An aspartate in a loop of the target, a DUF6723 family protein from Paraburkholderia tropica, stood out in the site bound by the starting antibody Fv: it met several heavy-chain side chains at once.

Target sequence: MKHARERLQIVDGYEVTLKVGFVSGSRYRPDMRITRSRDGRVIFPFDGCPQADAFDNHADAVKAARESAEHWINIDLSLPE

Starting Fv sequences: VH: EVQLVESGGGLVQPGGSLRLSCAASGFTFSTSSMHWVRQAPGKGLEWVGLIVISSGTTIYDPKFQDRATISADNSKNTAYLQMNSLRAEDTAVYYCARSRHNIIEYWGQGTLVTVSS VL: DIQMTQSPSSLSASVGDRVTITCRASRDSFAIHNWYQQKPGKAPKVLIYYTNRLKEGVPSRFSGSGSGTDYTLTISSLQPEDFATYYCLQSLVGPSTFGQGTKVEIK

This is the structural model for those sequences.
């Protein structure tokens, strides 16, 4: 099954790429990558990060990914380099 | 200037334990993942495990999980590797290394552990 | 968990040759793939991260590519200082795993 990648625009200075994967049981799991534009570093995923939940539909998976991205971006903005 | 200095290597008898330290400076320790990687003489790199300093989360290669413990002391900017039930094939240079954003960028010089009777 | 099968295990080449080293992951995943160089008696150093990004200070003759299960490191014109052992590393999908290494010898 092919899954389109899409870019979410949430906060300037970060690129969020989302791929919603199909998993068993007719469920959708958002898989995302958050790249910080100034230095190209991937701030999510990271070692020990939580695995995303699976959802009954694509729209809920996208919504959860957007909320999760806002969360991790806010954390990155508050961390020392 | 970034520095990682391993210590605690040396000669150990079979069945014994190694206890290694990795003293870190020149980077923010609390936001790092600290890795242990070993290399037997003439052989390739072998990942042992890591600790995420901020959360204390550890991840091990299953080969070592039942006899290795990785820990850290944030107040001392130091990570540790304890490994028990040593055998001759555990003879290796043990490196500590620091990663951030899933890139291991900084490595120590390594410390040699020799397991021999 | 993912195994990385690196090939070749060793190679000999002349200065100026194009060298290609491959790593194959046991399955397709979203793992991070990086490349390391290690010279005798030294700690490894990162050359390429996130599949194809060149670490600052690494000569532009080094490049990386790949997707899915197949990843490559290329040296476009081999230099005497490139005599070393090269390792791929996957991370983020289970325990991190190195390939077994490729020793590059200069003829």
């Amino acid at each position: 099954m092919k899954h389109a990648r899409e870019r979410l625009q949430i906060v300037d200075g970060y690129e969020v790429t989302l791929k919603v994967g199909f998993v068993s049981g007719s469920r959708y799991r958002p898989d995302m990558r958050i790249t910080r534009s100034r230095d190209g570093r991937v701030i999510f995923p990271f070692d020990g990060c939580p695995q995303a939940d699976a959802f009954d539909n694509h729209a809920d998976a996208v919504k959860a990914a957007r909320e999760s991205a806002e969360h991790w971006i806010n954390i990155d903005l508050s961390l020392p380099e | 200037e970034v520095q990682l200095v391993e210590s605690g290597g040396g000669l150990v008898q079979p069945g014994g334990s190694l206890r290694l330290s990795c003293a870190a400076s020149g980077f923010t320790f609390s936001t790092s993942s600290m890795h242990w990687v070993r290399q037997a003489p003439g052989k390739g790199l072998e990942w042992v495990g890591l600790i995420v300093i901020s959360s204390g989360t550890t991840i091990y290669d299953p080969k070592f999980q039942d006899r290795a413990t990785i820990s850290a002391d944030n107040s001392k900017n130091t990570a540790y590797l304890q490994m028990n039930s040593l055998r001759a094939e555990d003879t290796a240079v043990y490196y500590c290394a620091r990663s951030r954003h899933n890139i291991i960028e900084y490595w120590g010089q390594g410390t040699l552990v020799t397991v021999s009777s | 968990d993912i195994q990385m099968t690196q090939s070749p295990s060793s190679l000999s080449a002349s200065v100026g040759d194009r060298v290609t080293i491959t790593c194959r992951a046991s399955r397709d995943s979203f793992a991070i793939h990086n490349w390391y160089q290690q010279k005798p008696g030294k700690a490894p150093k990162v050359l390429i991260y996130y599949t194809n990004r060149l670490k600052e200070g690494v000569p532009s003759r080094f490049s990386g590519s790949g997707s899915g299960t197949d990843y490559t490191l290329t040296i476009s014109s081999l230099q005497p200082e490139d005599f070393a052992t090269y390792y791929c590393l996957q991370s983020l999908v289970g325990p991190s795993t190195f390939g077994q290494g490729t020793k590059v010898e200069i003829k």

This residue, target Asp47, formed a hydrogen bond with heavy-chain Ser33 and lay against heavy-chain Leu50 and Val52. Elsewhere, CDR-H3 and CDR-L2 met target Arg41, and light-chain Phe30 rested on target Lys19 and Asp31. Numbering is sequential along each chain and follows no antibody scheme.

Nothing was tested at the bench; all structures and effects on binding were predicted by a model. Each variant was built on, and compared with, the best design so far, termed the template.

## Heavy-chain S33Y and R100M

Once heavy-chain S33Y and R100M were introduced, the Fv became a far weaker predicted binder, with no reliable placement on the target. Ser33, in CDR-H1, had bonded to target Asp47, whereas Arg100, in CDR-H3, had only grazed the target. Tyrosine may have been too large for the space beside Asp47, although the replacements were not separated.

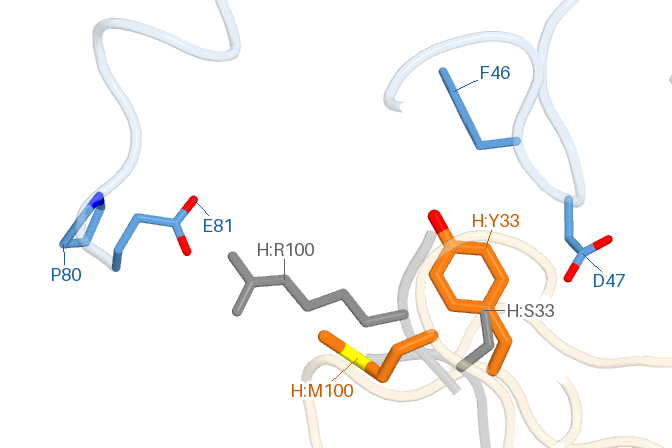
Heavy-chain S33Y and R100M near target Phe46, Asp47, Pro80 and Glu81, with old side chains in gray, new ones in orange and target residues in blue. In every panel, a dashed line is a polar contact in that particular model; only those that persist from model to model count as bonds in the text.

## Heavy-chain R100G

For heavy-chain R100G, the prediction was that binding improved. Arg100 had brushed target Arg41, Pro80 and Glu81, and glycine made no lasting contact. Around it, heavy-chain His101 gained a hydrogen bond to target Arg41 and Asn102 settled against target Phe46, while heavy-chain Ile103 and Glu105 lost their hold on Arg41. Removing the bulky side chain may have let CDR-H3 reseat. This variant became the template.

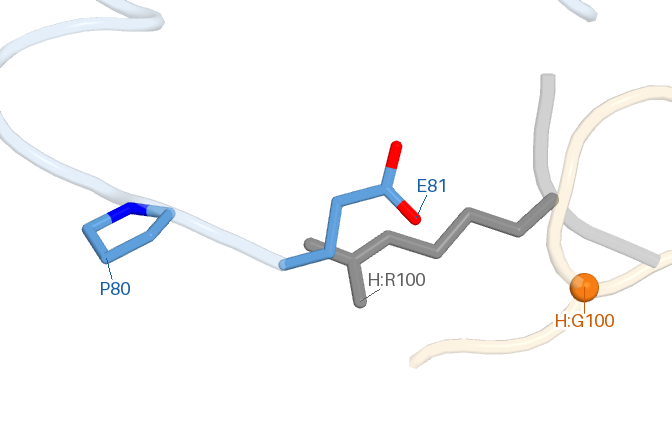
Heavy-chain R100G beside target Pro80 and Glu81.

## Heavy-chain S99T and light-chain A31L

Against the target, the variant with heavy-chain S99T and light-chain A31L was predicted to perform worse than the template. Position 99, in CDR-H3, kept its hydrogen bond to target Asp47, and position 31, in CDR-L1, kept its backbone bond to target Arg33. However, light-chain Tyr50 lost its bond to the target Val42 backbone, and Leu92 left target Phe46 and Asp47. The added bulk may have shifted the interface at a cost that new contacts did not repay.

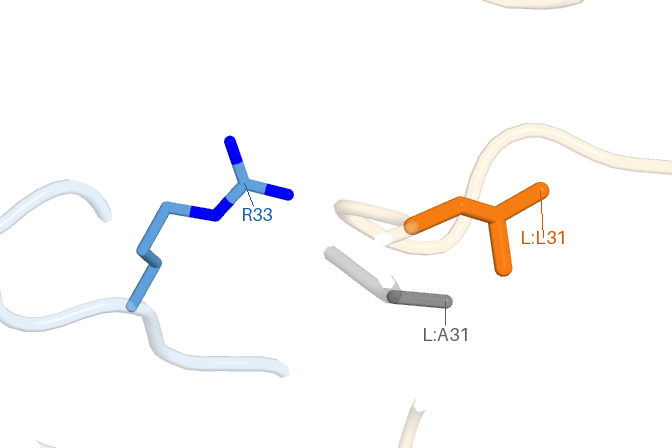
Light-chain A31L beside target Arg33.

## Heavy-chain H101I and light-chain F30A

With heavy-chain H101I and light-chain F30A in place, the Fv became a much weaker binder in the model, and its docking was uncertain. His101 had formed hydrogen bonds with target Arg41 and Glu81, which an isoleucine side chain cannot make. Phe30 had covered a broad patch including target Thr17, Lys19, Asp31, Met32 and Arg33, which alanine is too small to span. Either loss could have been responsible.

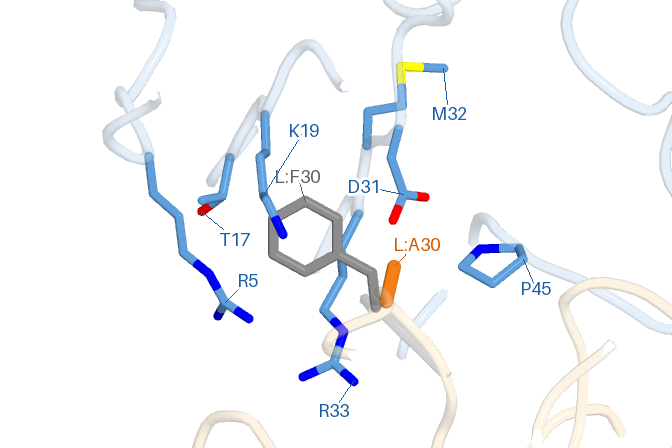
Light-chain F30A, laid onto the earlier design's pose, with target Thr17, Lys19, Asp31, Met32 and Arg33.

## Heavy-chain I59V and H101D

The computed result for heavy-chain I59V and H101D was that binding deteriorated. Position 59, in CDR-H2, only skimmed target Gly48 before and after. Asp101 formed a salt bridge with target Arg41 but gave up histidine's packing there and its bond to target Glu81. A partner for both residues may suit this spot better than an acid, though I59V could have contributed.

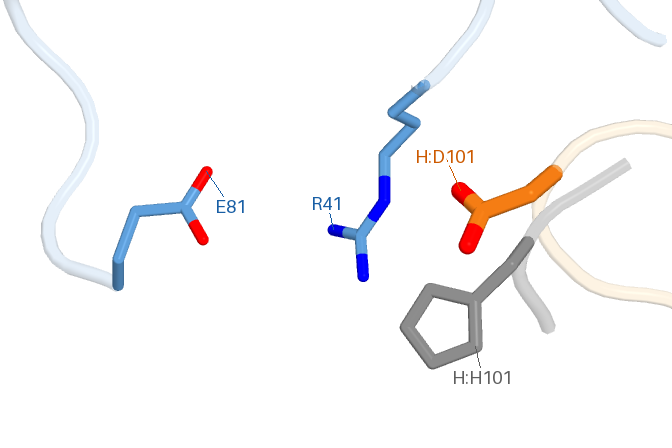
Heavy-chain H101D with target Arg41 and Glu81.

## Light-chain G94K

The light-chain G94K variant performed worse than the template in the prediction. Gly94, in CDR-L3, had made no persistent contact, and lysine formed a salt bridge with target Asp47. Meanwhile, light-chain Asp28 lost its salt bridge to target Lys19, light-chain Arg53 its bond to the target Gly40 backbone, and heavy-chain Asn102 its contact with target Phe46. On this template, the losses apparently outweighed the new pairing.

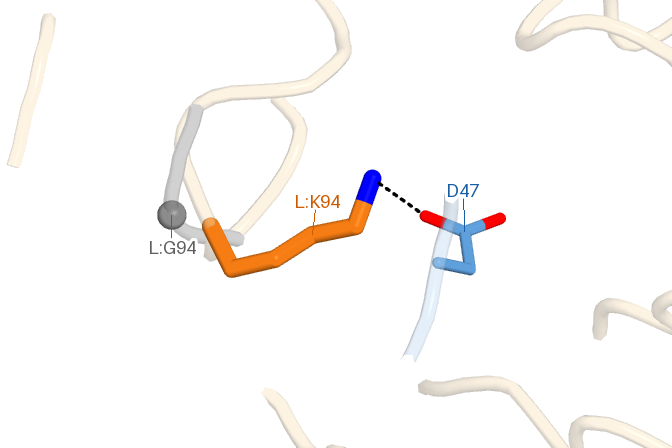
Light-chain G94K and target Asp47, with the old binder laid onto the new pose.

## Light-chain D28N

Once light-chain D28N was made, the Fv became a far weaker predicted binder, without a dependable binding orientation. Asp28, in CDR-L1, had formed salt bridges with target Arg5 and Lys19. Asparagine has nearly the same shape but is neutral, suggesting that the negative charge itself mattered.

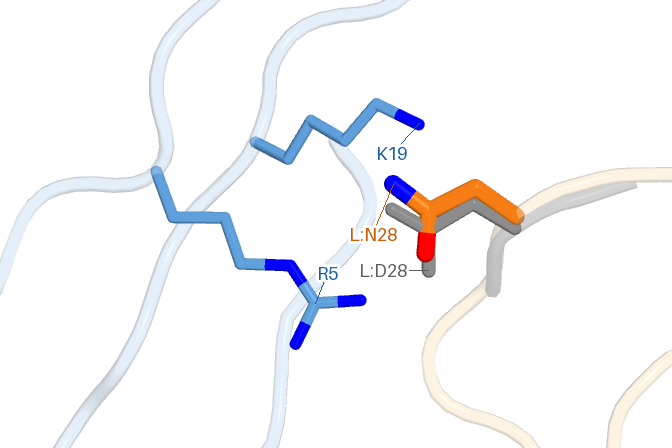
Light-chain D28N, laid onto the earlier design's pose, with target Arg5 and Lys19.

## Light-chain S29K

For light-chain S29K, modelled binding deteriorated sharply, and no convincing complex emerged. Ser29 had only lightly contacted target Arg5 and Asp31, so lost contacts explained little. A long, positive side chain may have crowded CDR-L1 or been repelled by the target's basic patch.

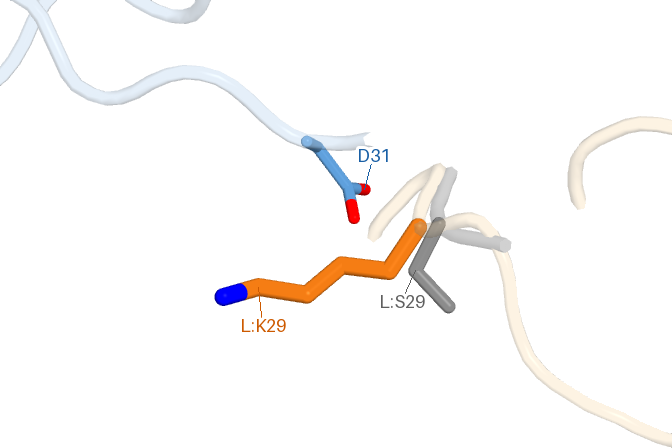
Light-chain S29K, laid onto the earlier design's pose, near target Asp31.

## Light-chain S29K and L92I

The variant combining light-chain S29K and L92I was predicted to perform far worse than the template, again with uncertain docking. Leu92, in CDR-L3, had lain against target Pro45, Phe46 and Asp47. Because S29K alone had caused a similar collapse, the effect of isoleucine could not be judged.

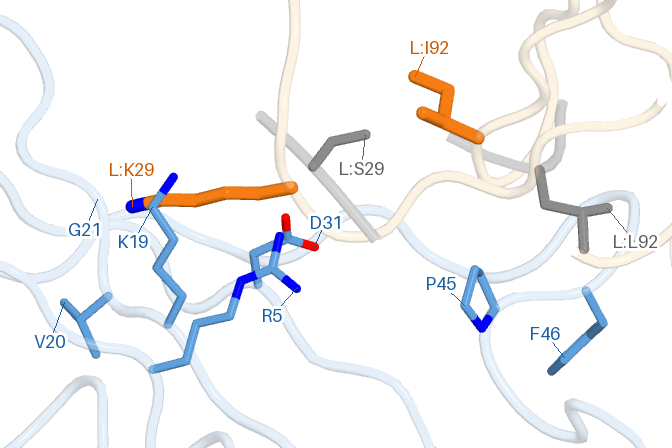
Light-chain L92I and S29K, laid onto the earlier design's pose, with target Arg5, Lys19, Asp31, Pro45 and Phe46.

## Light-chain K55E and L92F

After light-chain K55E and L92F were introduced, the Fv became a tighter predicted binder. Position 55, in CDR-L2, had no stable target contact in either form. Phe92 kept target Pro45 and exchanged Phe46 and Asp47 for target Asp31. Light-chain Arg27 gained a salt bridge to Asp31, albeit close to the like charge of target Arg29, and heavy-chain His101 traded its hydrogen bond to target Arg41 for one to the Val42 backbone.

The ring may have fitted this surface better, or Glu55 may have favored the basic site from a distance; neither was tested alone. Both replacements entered the template.

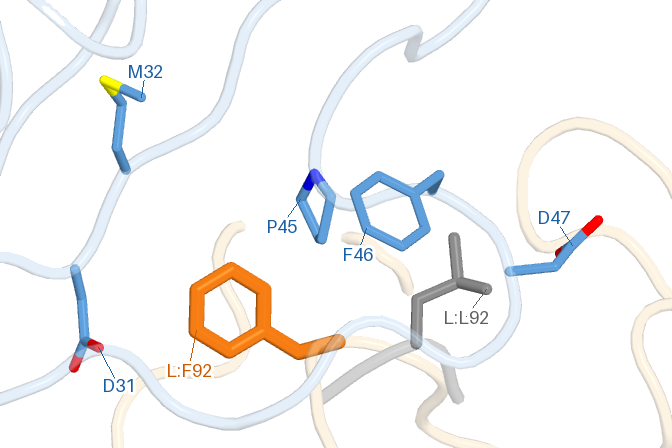
Light-chain L92F with target Asp31, Met32, Pro45, Phe46 and Asp47.

## Heavy-chain S99T

The prediction for heavy-chain S99T alone was that binding deteriorated greatly, leaving no trustworthy arrangement of the complex. Ser99 had bonded to target Asp47. Threonine retains the hydroxyl and had kept this bond earlier, so its extra methyl group was probably awkward in a way that depended on the surrounding residues.

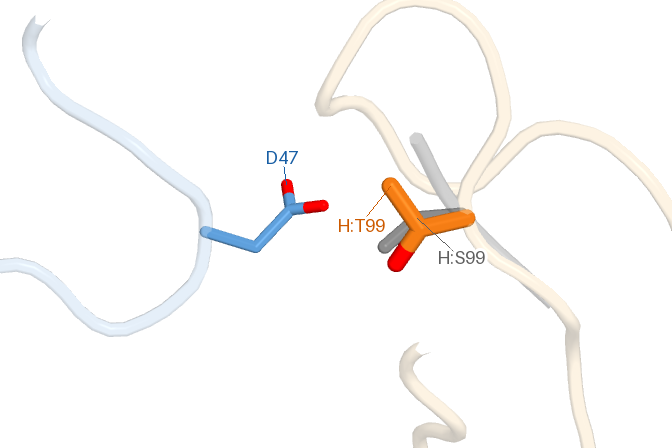
Heavy-chain S99T, laid onto the earlier design's pose, beside target Asp47.

## Heavy-chain S99T and light-chain S96Y

Against the target, the variant pairing heavy-chain S99T with light-chain S96Y performed far worse than the template in the model and could not be placed reliably. Ser96, in CDR-L3, had made no regular target contact. S99T was sufficient to explain the decline, and tyrosine evidently did not offset it.

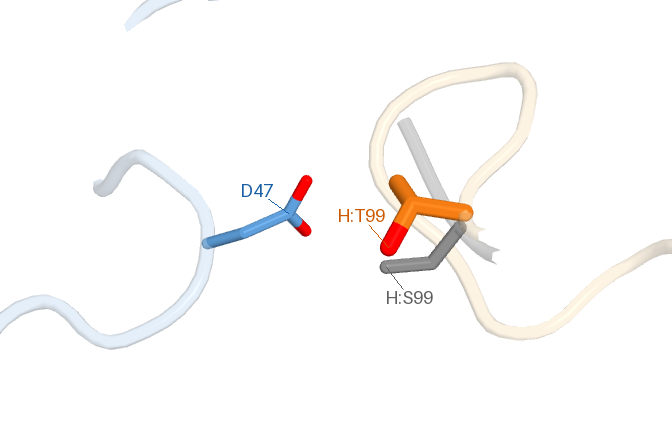
Heavy-chain S99T from the paired variant, laid onto the earlier design's pose, with target Asp47.

## Heavy-chain S99T and light-chain G94K

Once heavy-chain S99T and light-chain G94K were combined, the Fv became neither a tighter nor a weaker predicted binder. Thr99 now only grazed target Asp47. Position 94 exchanged a backbone hydrogen bond with target Cys49 for a salt bridge to Asp47, which also gained a bond from heavy-chain His35. Given the result for S99T alone, lysine appeared to compensate by securing Asp47 another way. The template was kept.

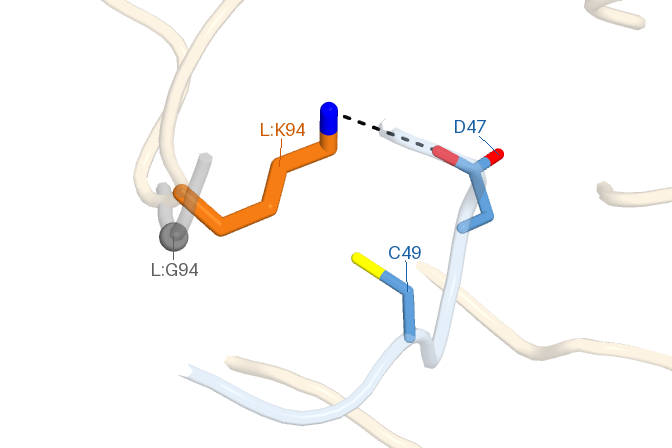
Light-chain G94K with target Asp47 and Cys49.

## Light-chain G94K on the later template

For light-chain G94K alone, computed binding held steady. The salt bridge to target Asp47 again replaced the backbone bond to target Cys49, and light-chain Phe92 gained contact with target Met32. The exchange seemed roughly even, without the losses seen on the earlier template, and was not adopted at this point.

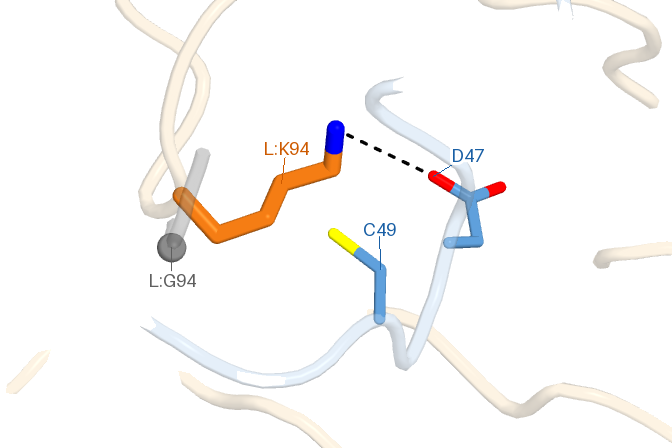
Light-chain G94K alone, beside target Asp47 and Cys49.

## Heavy-chain I104F and light-chain G94K

The variant carrying heavy-chain I104F and light-chain G94K was predicted to perform better than the template. Lys94 made the same exchange as before, and heavy-chain His35 bonded to target Asp47. Since G94K alone had been neutral, I104F made the difference, at least alongside lysine. Position 104 had no sustained target contact as either residue, so any explanation, such as firmer support for CDR-H3, remained conjecture. Both replacements were carried forward.

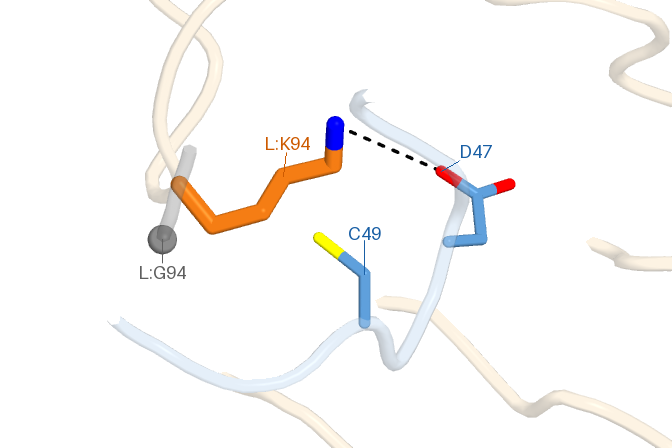
Light-chain G94K in the paired variant, with target Asp47 and Cys49.

## Light-chain S96Y

With light-chain S96Y introduced, the Fv was expected to bind neither more tightly nor more weakly. Unlike serine, tyrosine reached target Asp47 and formed a hydrogen bond. Light-chain Lys94 lost its salt bridge to Asp47, bonding instead to the backbone of target Phe46 and Asp47. One partner seemingly displaced another, and the template was unchanged.

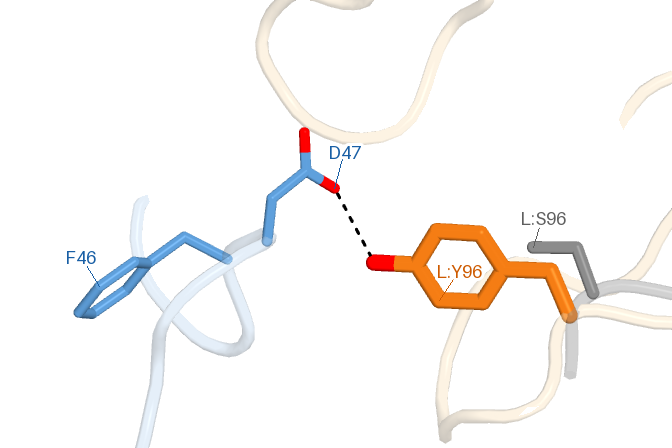
Light-chain S96Y with target Phe46 and Asp47.

## Heavy-chain I59P and light-chain F92D

The modelled outcome for heavy-chain I59P and light-chain F92D was that binding deteriorated. Proline lost a marginal contact with target Gly48. Asp92 kept target Pro45 but not Asp31 or Met32, and light-chain Ile32 left target Arg33. A small acid near target Asp31 was plausibly a poor substitute for the ring, although proline may also have strained CDR-H2.

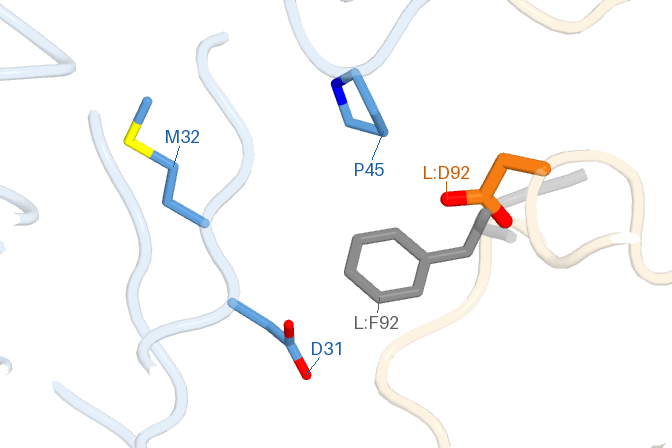
Light-chain F92D with target Asp31, Met32 and Pro45.

## Requirements of the site

The best design carried heavy-chain R100G and I104F with light-chain K55E, L92F and G94K. It was predicted to bind far better than the starting Fv, with a confidently modelled interface.

Final Fv sequences: VH: EVQLVESGGGLVQPGGSLRLSCAASGFTFSTSSMHWVRQAPGKGLEWVGLIVISSGTTIYDPKFQDRATISADNSKNTAYLQMNSLRAEDTAVYYCARSGHNIFEYWGQGTLVTVSS VL: DIQMTQSPSSLSASVGDRVTITCRASRDSFAIHNWYQQKPGKAPKVLIYYTNRLEEGVPSRFSGSGSGTDYTLTISSLQPEDFATYYCLQSFVKPSTFGQGTKVEIK

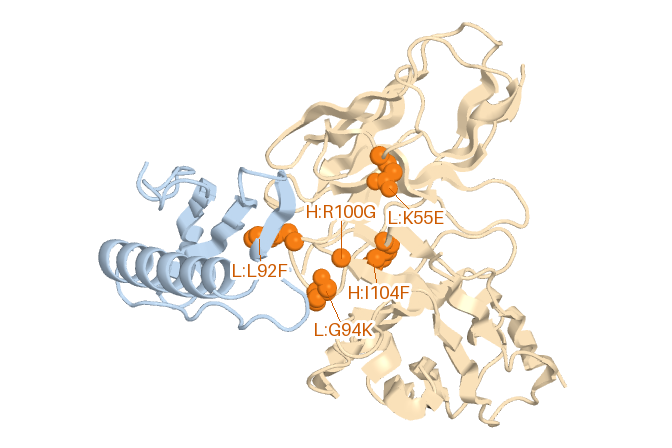
The final complex, with the target in pale blue, the binder in pale orange and side chains that differ from the start as orange spheres.

The predictions favored surrounding target Asp47 with hydrogen-bond donors: heavy-chain Ser33 and His35, with a small serine kept at 99. Light-chain Lys94 added a positive partner, but improved predicted binding only together with heavy-chain Phe104. Around target Arg41, Val42 and Glu81, the favored design placed heavy-chain His101 and light-chain Tyr50, which could both pack and form hydrogen bonds, with glycine at heavy-chain 100.

The target's strand surface was best served by an acid at light-chain 28, facing target Arg5 and Lys19, and by aromatic rings at light-chain 30 and 92, spanning target Lys19 to Pro45, although the rings were changed only in paired variants. The predictions argued most clearly against neutralizing light-chain Asp28, placing lysine at light-chain 29, or introducing threonine at heavy-chain 99 without compensation. They also cautioned against adding a salt bridge or hydrogen bond at the expense of existing contacts.